# Side-chain swaps in a minibinder against Spr

The target is the probable endopeptidase Spr from Enterobacteriaceae.

Target sequence: MPAGKACVTASAAAPRKGIDCSAFVQRTFREQFGLELPRSTSEQQDSGKSISRSQLRTGDLVLFRAGSTGRHVGIYIGNDQFVHASTSSGVTISSMNEPYWKKRYNEARRVLSRS

Starting binder, 78 residues: MTLEELKEKFKEFFREFRKNLESEKDFQEFIKQADKYMEEIKKFAKEDPEEVKEFVEEILLSIAILAAYLAEVLARRQ

Computed backbone of the complex, before any changes:
């Protein structure tokens, strides 16, 4: 069976229900690689290999002490930037050097390993 | 150029870029070009604000997708 149109269905929408941060990460990696990351941010925080701030590279997960649960996750895209989603804001790029995110930075994880 | 033509141009650009993505430098060039697409798209914001918002989010999602893809490309090389 050929793959159909695999759409990432991040609806822009609705003030009702956007995609939350860990769901965005989970869907990104699942859809691109079949890699099933855990659904929750706290479990994603324990996934893969711990990466120091100086060793970050594109595709690493970056975690912050933010949001209503105290945990927030995004995907590092280089140049101290990350792409992430929230149910209230939708998908956006933010800088790790902005005071809000800098103050709340926790750790990074690399979930794709060499094989 | 119409909004629909611009959207189709970006989708083709994404597909071609993914085929040739080998390095962080390539990925940063993608982001630079994606920014240009977002600038062009926003020129339609007064006529089609919801469609512009939706496509801007699609571009941002494409950036996330390519970031994950590059991570795998680099992991397989090392």
């Amino acid at each position: 069976m050929p793959a159909g149109k695999a759409c990432v269905t991040a609806s822009a929408a609705a003030p009702r229900k956007g995609i939350d941060c860990s769901a965005f990460v989970q869907r990104t990696f699942r859809e691109q690689f079949g890699l099933e990351l855990p659904r929750s941010t706290s479990e994603q925080q324990d996934s893969g290999k711990s990466i120091s701030r100086s060793q970050l590279r594109t595709g690493d997960l970056v975690l912050f002490r933010a949001g209503s649960t105290g945990r927030h996750v995004g995907i590092y895209i280089g140049n101290d930037q990350f792409v992430h989603a929230s149910t209230s804001s939708g998908v956006t790029i933010s800088s790790m050097n902005e005071p809000y995110w800098k103050k709340r930075y926790n750790e990074a994880r690399r979930v794709l390993s060499r094989s | 150029m119409t909004l629909e033509e611009l959207k189709e141009k970006f989708k083709e650009f994404f597909r071609e870029f993914r085929k040739n993505l080998e390095s962080e430098k390539d990925f940063q060039e993608f982001i630079k070009q994606a920014d240009k697409y977002m600038e062009e798209i926003k020129k339609f914001a007064k006529e089609d604000p919801e469609e512009v918002k939706e496509f801007v989010e699609e571009i941002l999602l494409s950036i996330a997708i390519l970031a994950a893809y590059l991570a795998e490309v680099l992991a397989r090389r090392q």

All structures and changes in binding here were predicted by computation, and none was confirmed by measurement.

## Trial 1: F27Q/E50Q

Binder F27, in helix 2, rested against target T58 and I77, while E50 in helix 3 had no steady contact. Predicted binding dropped sharply, and the starting design remained the incumbent. The variant could not be placed on the target with confidence. Trading an aromatic ring for a polar amide probably spoiled the hydrophobic contact with target I77, though E50Q may have contributed.

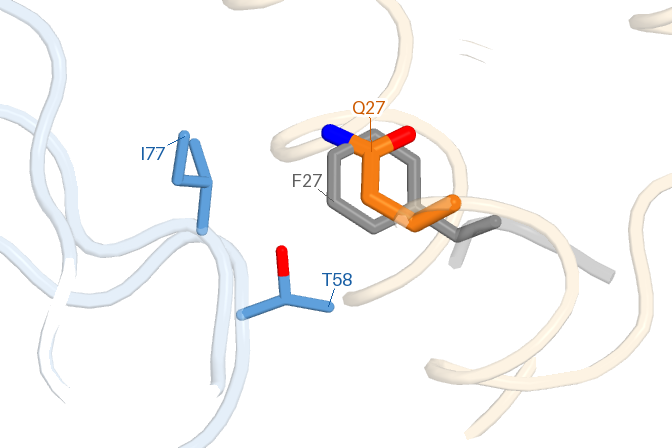
F27Q beside target T58 and I77, with the old side chain gray, the new one orange and target residues blue. Each close-up shows one of several predicted models, with close polar atoms joined by dashes; the discussion ignores those that don't recur across predictions.

## Trial 2: E57P/I65V

In helix 3, binder E57 grazed target S89, G90 and V91, and I65 leaned on target Q32. With these swaps, the complex was predicted to form far less readily. V65 kept the Q32 contact, and P57 only brushed target R16. Proline lacks the backbone NH that a helix uses for hydrogen bonding, so distortion of helix 3 is a plausible cause.

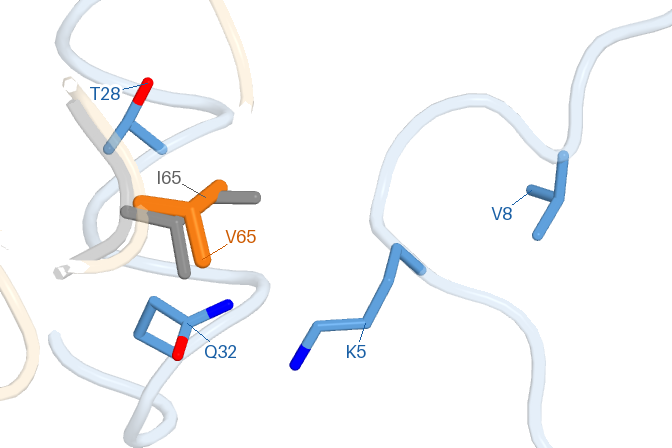
I65V with target T28 and Q32.

## Trial 3: R18Q/L70F

Binder R18, in helix 1, hydrogen-bonded to target Q32, and L70 in helix 3 sat against target T58. Following the swaps, the modelled complex was much less stable. The shorter Q18 hardly reached Q32, while F70 still met T58. Either the lost hydrogen bond or the bulkier ring could have been responsible.

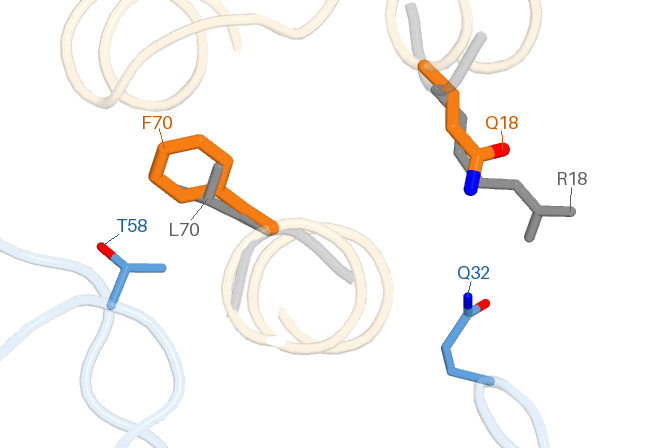
R18Q and L70F with target Q32 and T58.

## Trial 4: L61V/A67M

Both positions lay in helix 3, where binder L61 contacted target F24 and A67 skimmed target T58, G59 and I75 through I77. Computed binding fell steeply, and no reliable pose emerged. An alanine so closely surrounded may have left no room for methionine, and valine also shortened the reach toward F24.

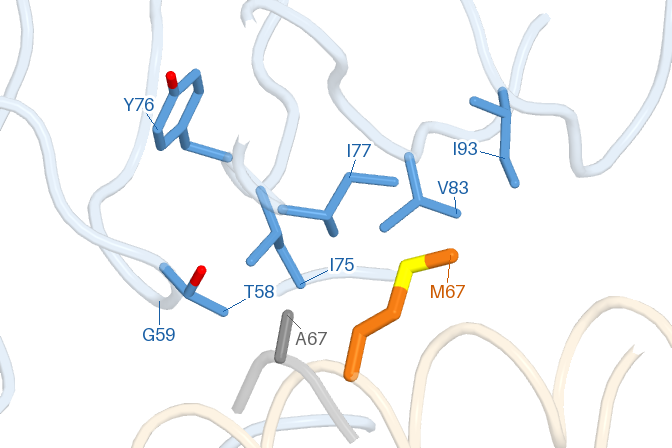
A67M among target T58, G59, I75, Y76 and I77.

## Trial 5: F17Y/E72G

Binder F17, in helix 1, had no lasting target contact, and E72 in helix 3 lay against target F33. The complex was predicted to form more readily, making this variant the incumbent.

Y17 stayed off the target, and G72 only grazed target F33 and L112. Elsewhere, binder A68 gained target Q32 as I65 loosened from it, and binder L74 gained target R57. Removing a carboxylate from beside an aromatic ring may have let the helix settle, but an internal effect of Y17 could not be excluded.

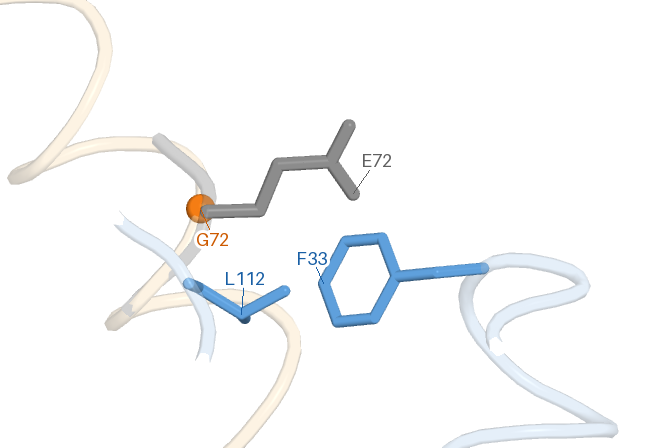
E72G near target F33 and L112.

## Trial 6: A64E/L74N

Binder A64 faced target F24, and L74, late in helix 3, lay along target R57. The modelled complex became far less stable. The pose shifted, N74 nearly lost R57, and binder A68 lost target Q32. E64 hydrogen-bonded to target T28 and pressed against F24, I75 and V83. Those extra contacts probably came at the price of crowding a charge into a hydrophobic site.

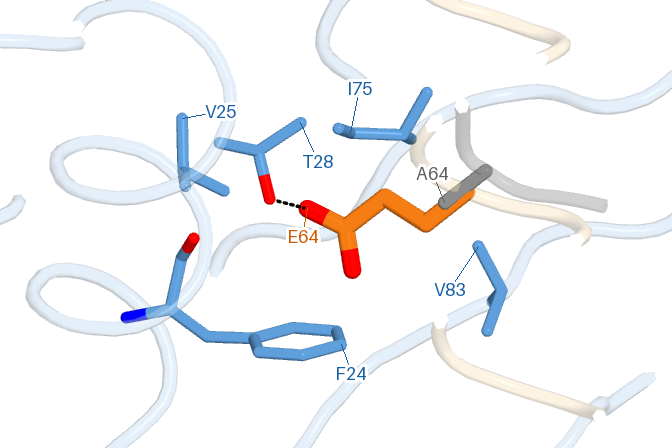
A64E among target F24, T28, I75 and V83.

## Trial 7: R18Q/A68D

By now binder R18 only brushed target Q32, while A68 nestled against target F29 and Q32. Predicted binding went down heavily, with no trustworthy pose. Aspartate is costly to strip of water beside an aromatic ring, which made it a likely culprit. However, R18Q had also been part of the large loss in trial 3.

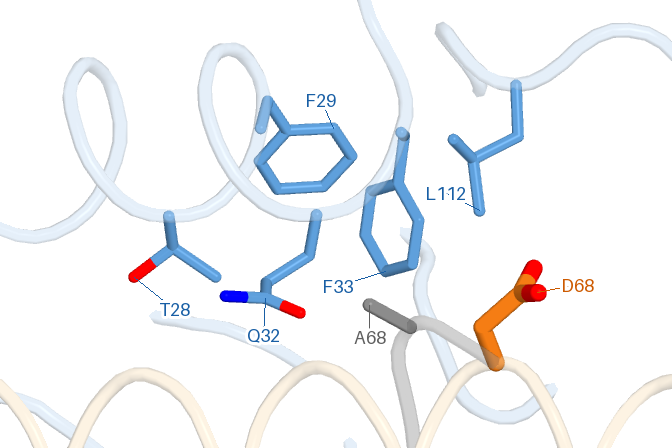
A68D with target T28, F29, Q32 and F33.

## Trial 8: A64F/Q78N

Binder A64 sat against target F24, and the terminal Q78 lightly touched target R57 and R114. The complex was predicted to form much less readily, and its arrangement was uncertain. Together with trial 6, this suggested that position 64 had little room for a large side chain, whether charged or hydrophobic.

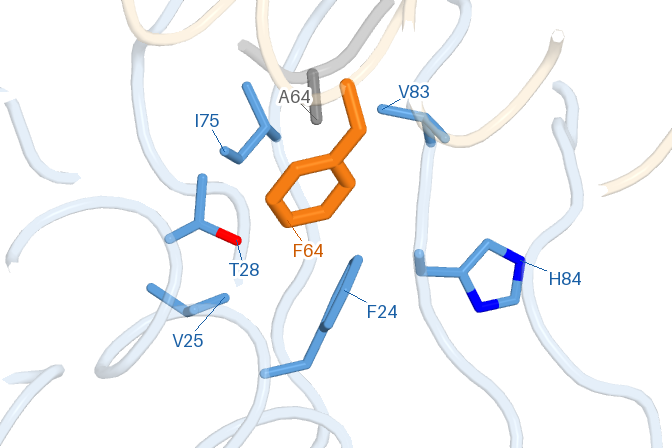
A64F among target F24, T28, I75 and V83.

## Trial 9: I65L/Y69R

In helix 3, binder I65 made glancing contact with target T28 and Q32, and Y69 rested on Q32. Following these swaps, the computed complex was more stable, and the variant became the incumbent. L65 now fitted against T28, while R69 kept the Q32 contact. Leucine branches farther from the backbone and suits helices better than isoleucine, which may have helped, although arginine's share was unknown.

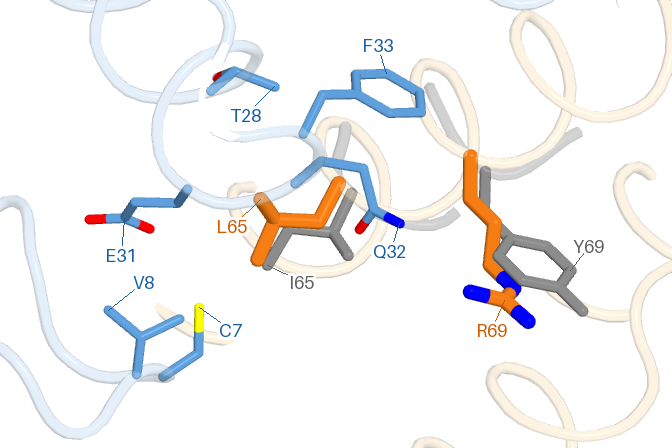
I65L and Y69R near target T28, E31 and Q32.

## Trial 10: L61E/A68V

Binder L61 contacted target F24, and A68 met target F29, Q32 and F33. Predicted binding went up, and both swaps joined the incumbent. E61 formed a salt bridge with target R27. V68 kept alanine's neighbors and added target T28 and I75, apparently filling spare space in a largely hydrophobic hollow. Either change could have supplied the gain.

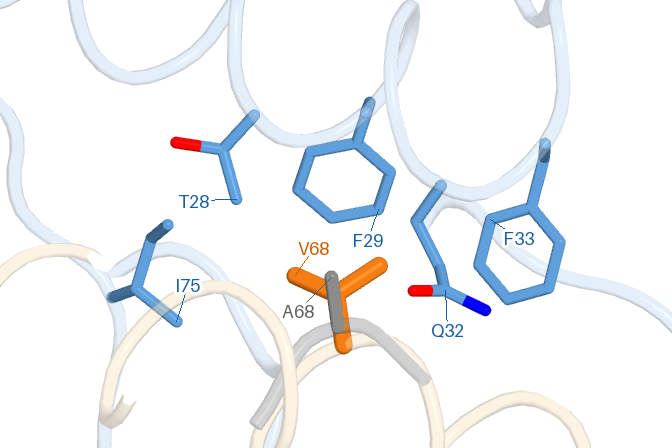
A68V among target T28, F29, Q32, F33 and I75.

## Trial 11: L60K/A71D

In helix 3, binder L60 covered target V91 and I93, and A71 skimmed target R57, T58, G59 and L112. The complex was predicted to form less readily.

K60 retained leucine's contacts and added target T92, while binder E57 lost its contact with target V91. D71 made a salt bridge with target R57 and met G59 and L112, but it also approached the target's D60. Repulsion between the two aspartates may have outweighed the bridge.

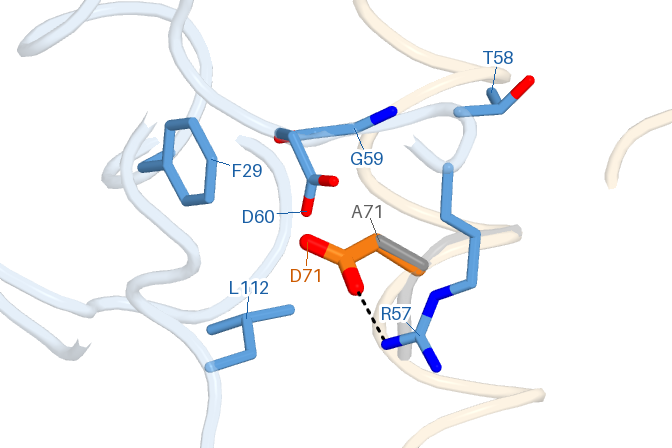
A71D near target R57, G59, D60 and L112.

## Trial 12: E57D/L60K

Binder E57 lay against target V91, and L60 against V91 and I93. The modelled complex was about equally stable, so the incumbent stayed. The shorter D57 only grazed target R16, G90 and V91, and binder E61 gained a salt bridge to R16. K60 held both of leucine's contacts, presumably through the hydrocarbon part of its side chain.

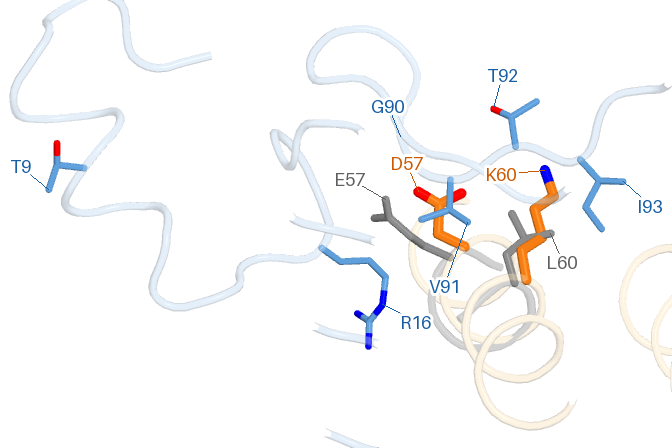
E57D and L60K with target R16, G90, V91 and I93.

## Trial 13: A67V/V68I

Binder A67 lay just within reach of target T58, G59 and I75 through I77, and V68 occupied the hollow by target F29 and F33. Computed binding fell a long way, leaving no dependable pose. Both swaps added bulk and may have overfilled the interface. Enlarging A67 had also accompanied a large loss in trial 4, so I68 could not be judged separately.

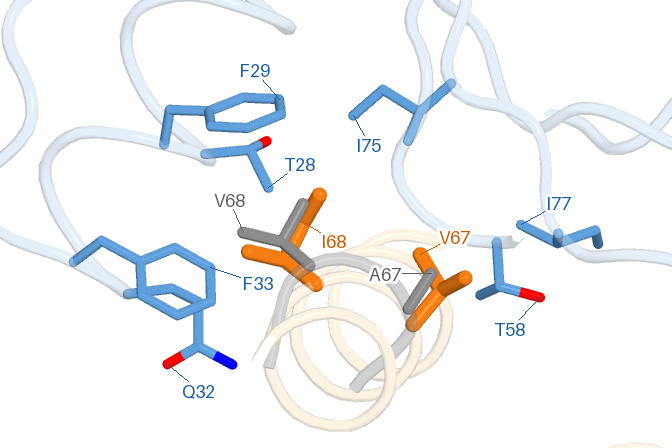
A67V and V68I with target F29, F33, T58, I75 and I77.

## Trial 14: F13L/L60K

Binder F13, in helix 1, made no consistent target contact, while L60 rested on target V91 and I93. The complex was predicted to form about as readily, and neither swap was kept. L13 also stayed clear of the target. K60 lay across target V91, T92 and I93, and binder E61 picked up V91. Lysine again seemed an adequate stand-in for leucine.

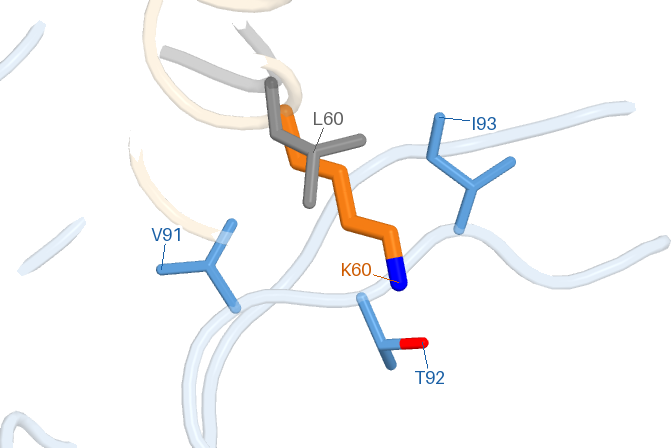
L60K with target V91, T92 and I93.

## Trial 15: L60K/L74E

Binder L60 contacted target V91 and I93, and L74 contacted target R57. Modelled stability was essentially unchanged, and the incumbent stood. K60 again added target T92, and binder E61 replaced E57 against target V91. E74 only brushed R57, so the opposite charges yielded no salt bridge. The repeated tolerance of K60 pointed to A71D as the likelier problem in trial 11.

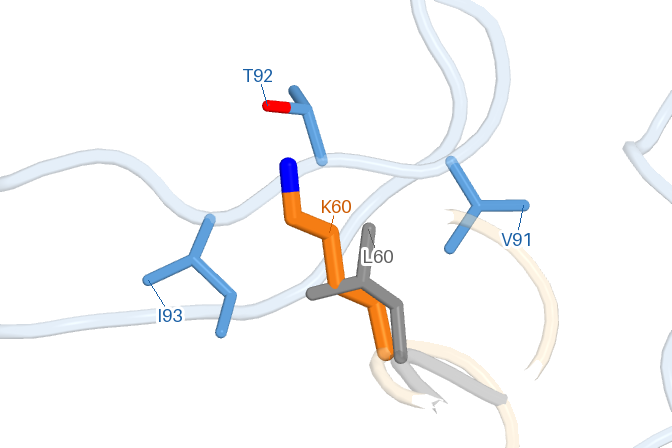
L60K beside target V91, T92 and I93.

## Trial 16: E24I/E61D

Binder E24, in helix 2, hydrogen-bonded to target T58, and E61 paired with target R27. Predicted binding dropped greatly, and the variant had no convincing placement. Isoleucine's side chain cannot hydrogen-bond, and aspartate is a methylene shorter than glutamate, so both polar links may have broken.

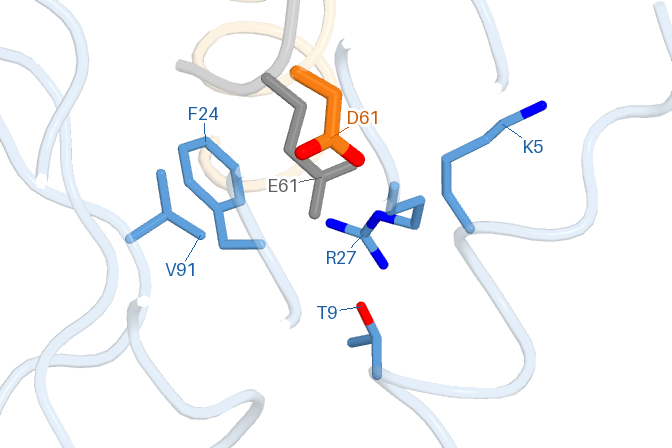
E61D near target F24 and R27, with the variant laid onto the earlier design's pose.

## Trial 17: E61Q/R69I

Binder E61 held the salt bridge to target R27, and R69 leaned on target Q32. The complex was predicted to form less readily. Q61 only grazed target F24, R27 and V91. I69 kept Q32, but binder V68 lost target I75. Glutamine has glutamate's length without its charge, so the missing bridge was a reasonable, though unisolated, explanation.

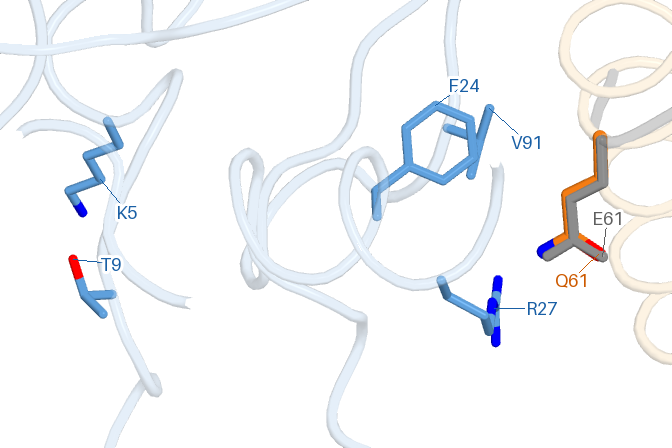
E61Q near target F24, R27 and V91.

## The resulting design

The best design came from trial 10 and carried F17Y/L61E/I65L/A68V/Y69R/E72G. It was predicted to bind far better than the start, with a confidently modelled interface.

Final binder: MTLEELKEKFKEFFREYRKNLESEKDFQEFIKQADKYMEEIKKFAKEDPEEVKEFVEEILESIALLAVRLAGVLARRQ

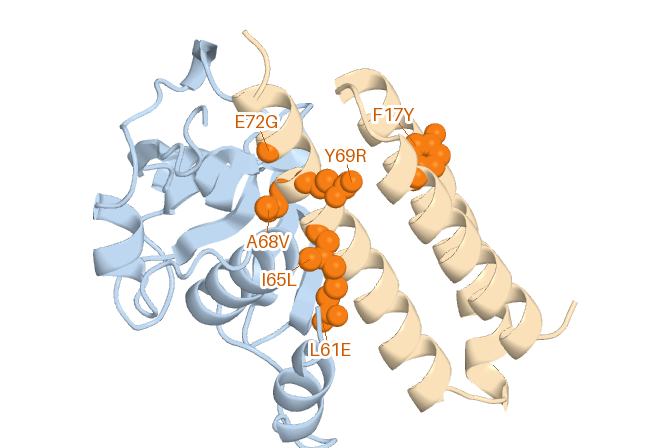
The whole final complex, with the target pale blue, the binder pale orange and side chains that differ from the start as orange spheres.

## What Spr wants from a binder

Every trial paired two swaps, so preferences at single positions remain inferences. The predictions favored a closely fitted hydrophobic face on binder helix 3: small alanines at 64 and 67, leucine at 65 against target T28, and valine at 68 by target F29, F33 and I75. Binder F27, I31 and I63 covered target I77, and L70 met target T58.

Around that face, they favored glutamate at binder 61 for target R27, and retained the hydrogen bonds from binder E24 to target T58 and from Q28 to target N79 and the I77 backbone. Arginine at 69 and glycine at 72 came with predicted gains. Binder 60 accepted leucine or lysine over target V91 and I93, and 74 tolerated glutamate.

The predictions argued against added bulk at binder 64 or 67, acids at 64, 68 or 71, proline at 57, and glutamine in place of R18 or F27. A new hydrogen bond or salt bridge was not enough when it also put a charge among hydrophobic residues or beside a like charge.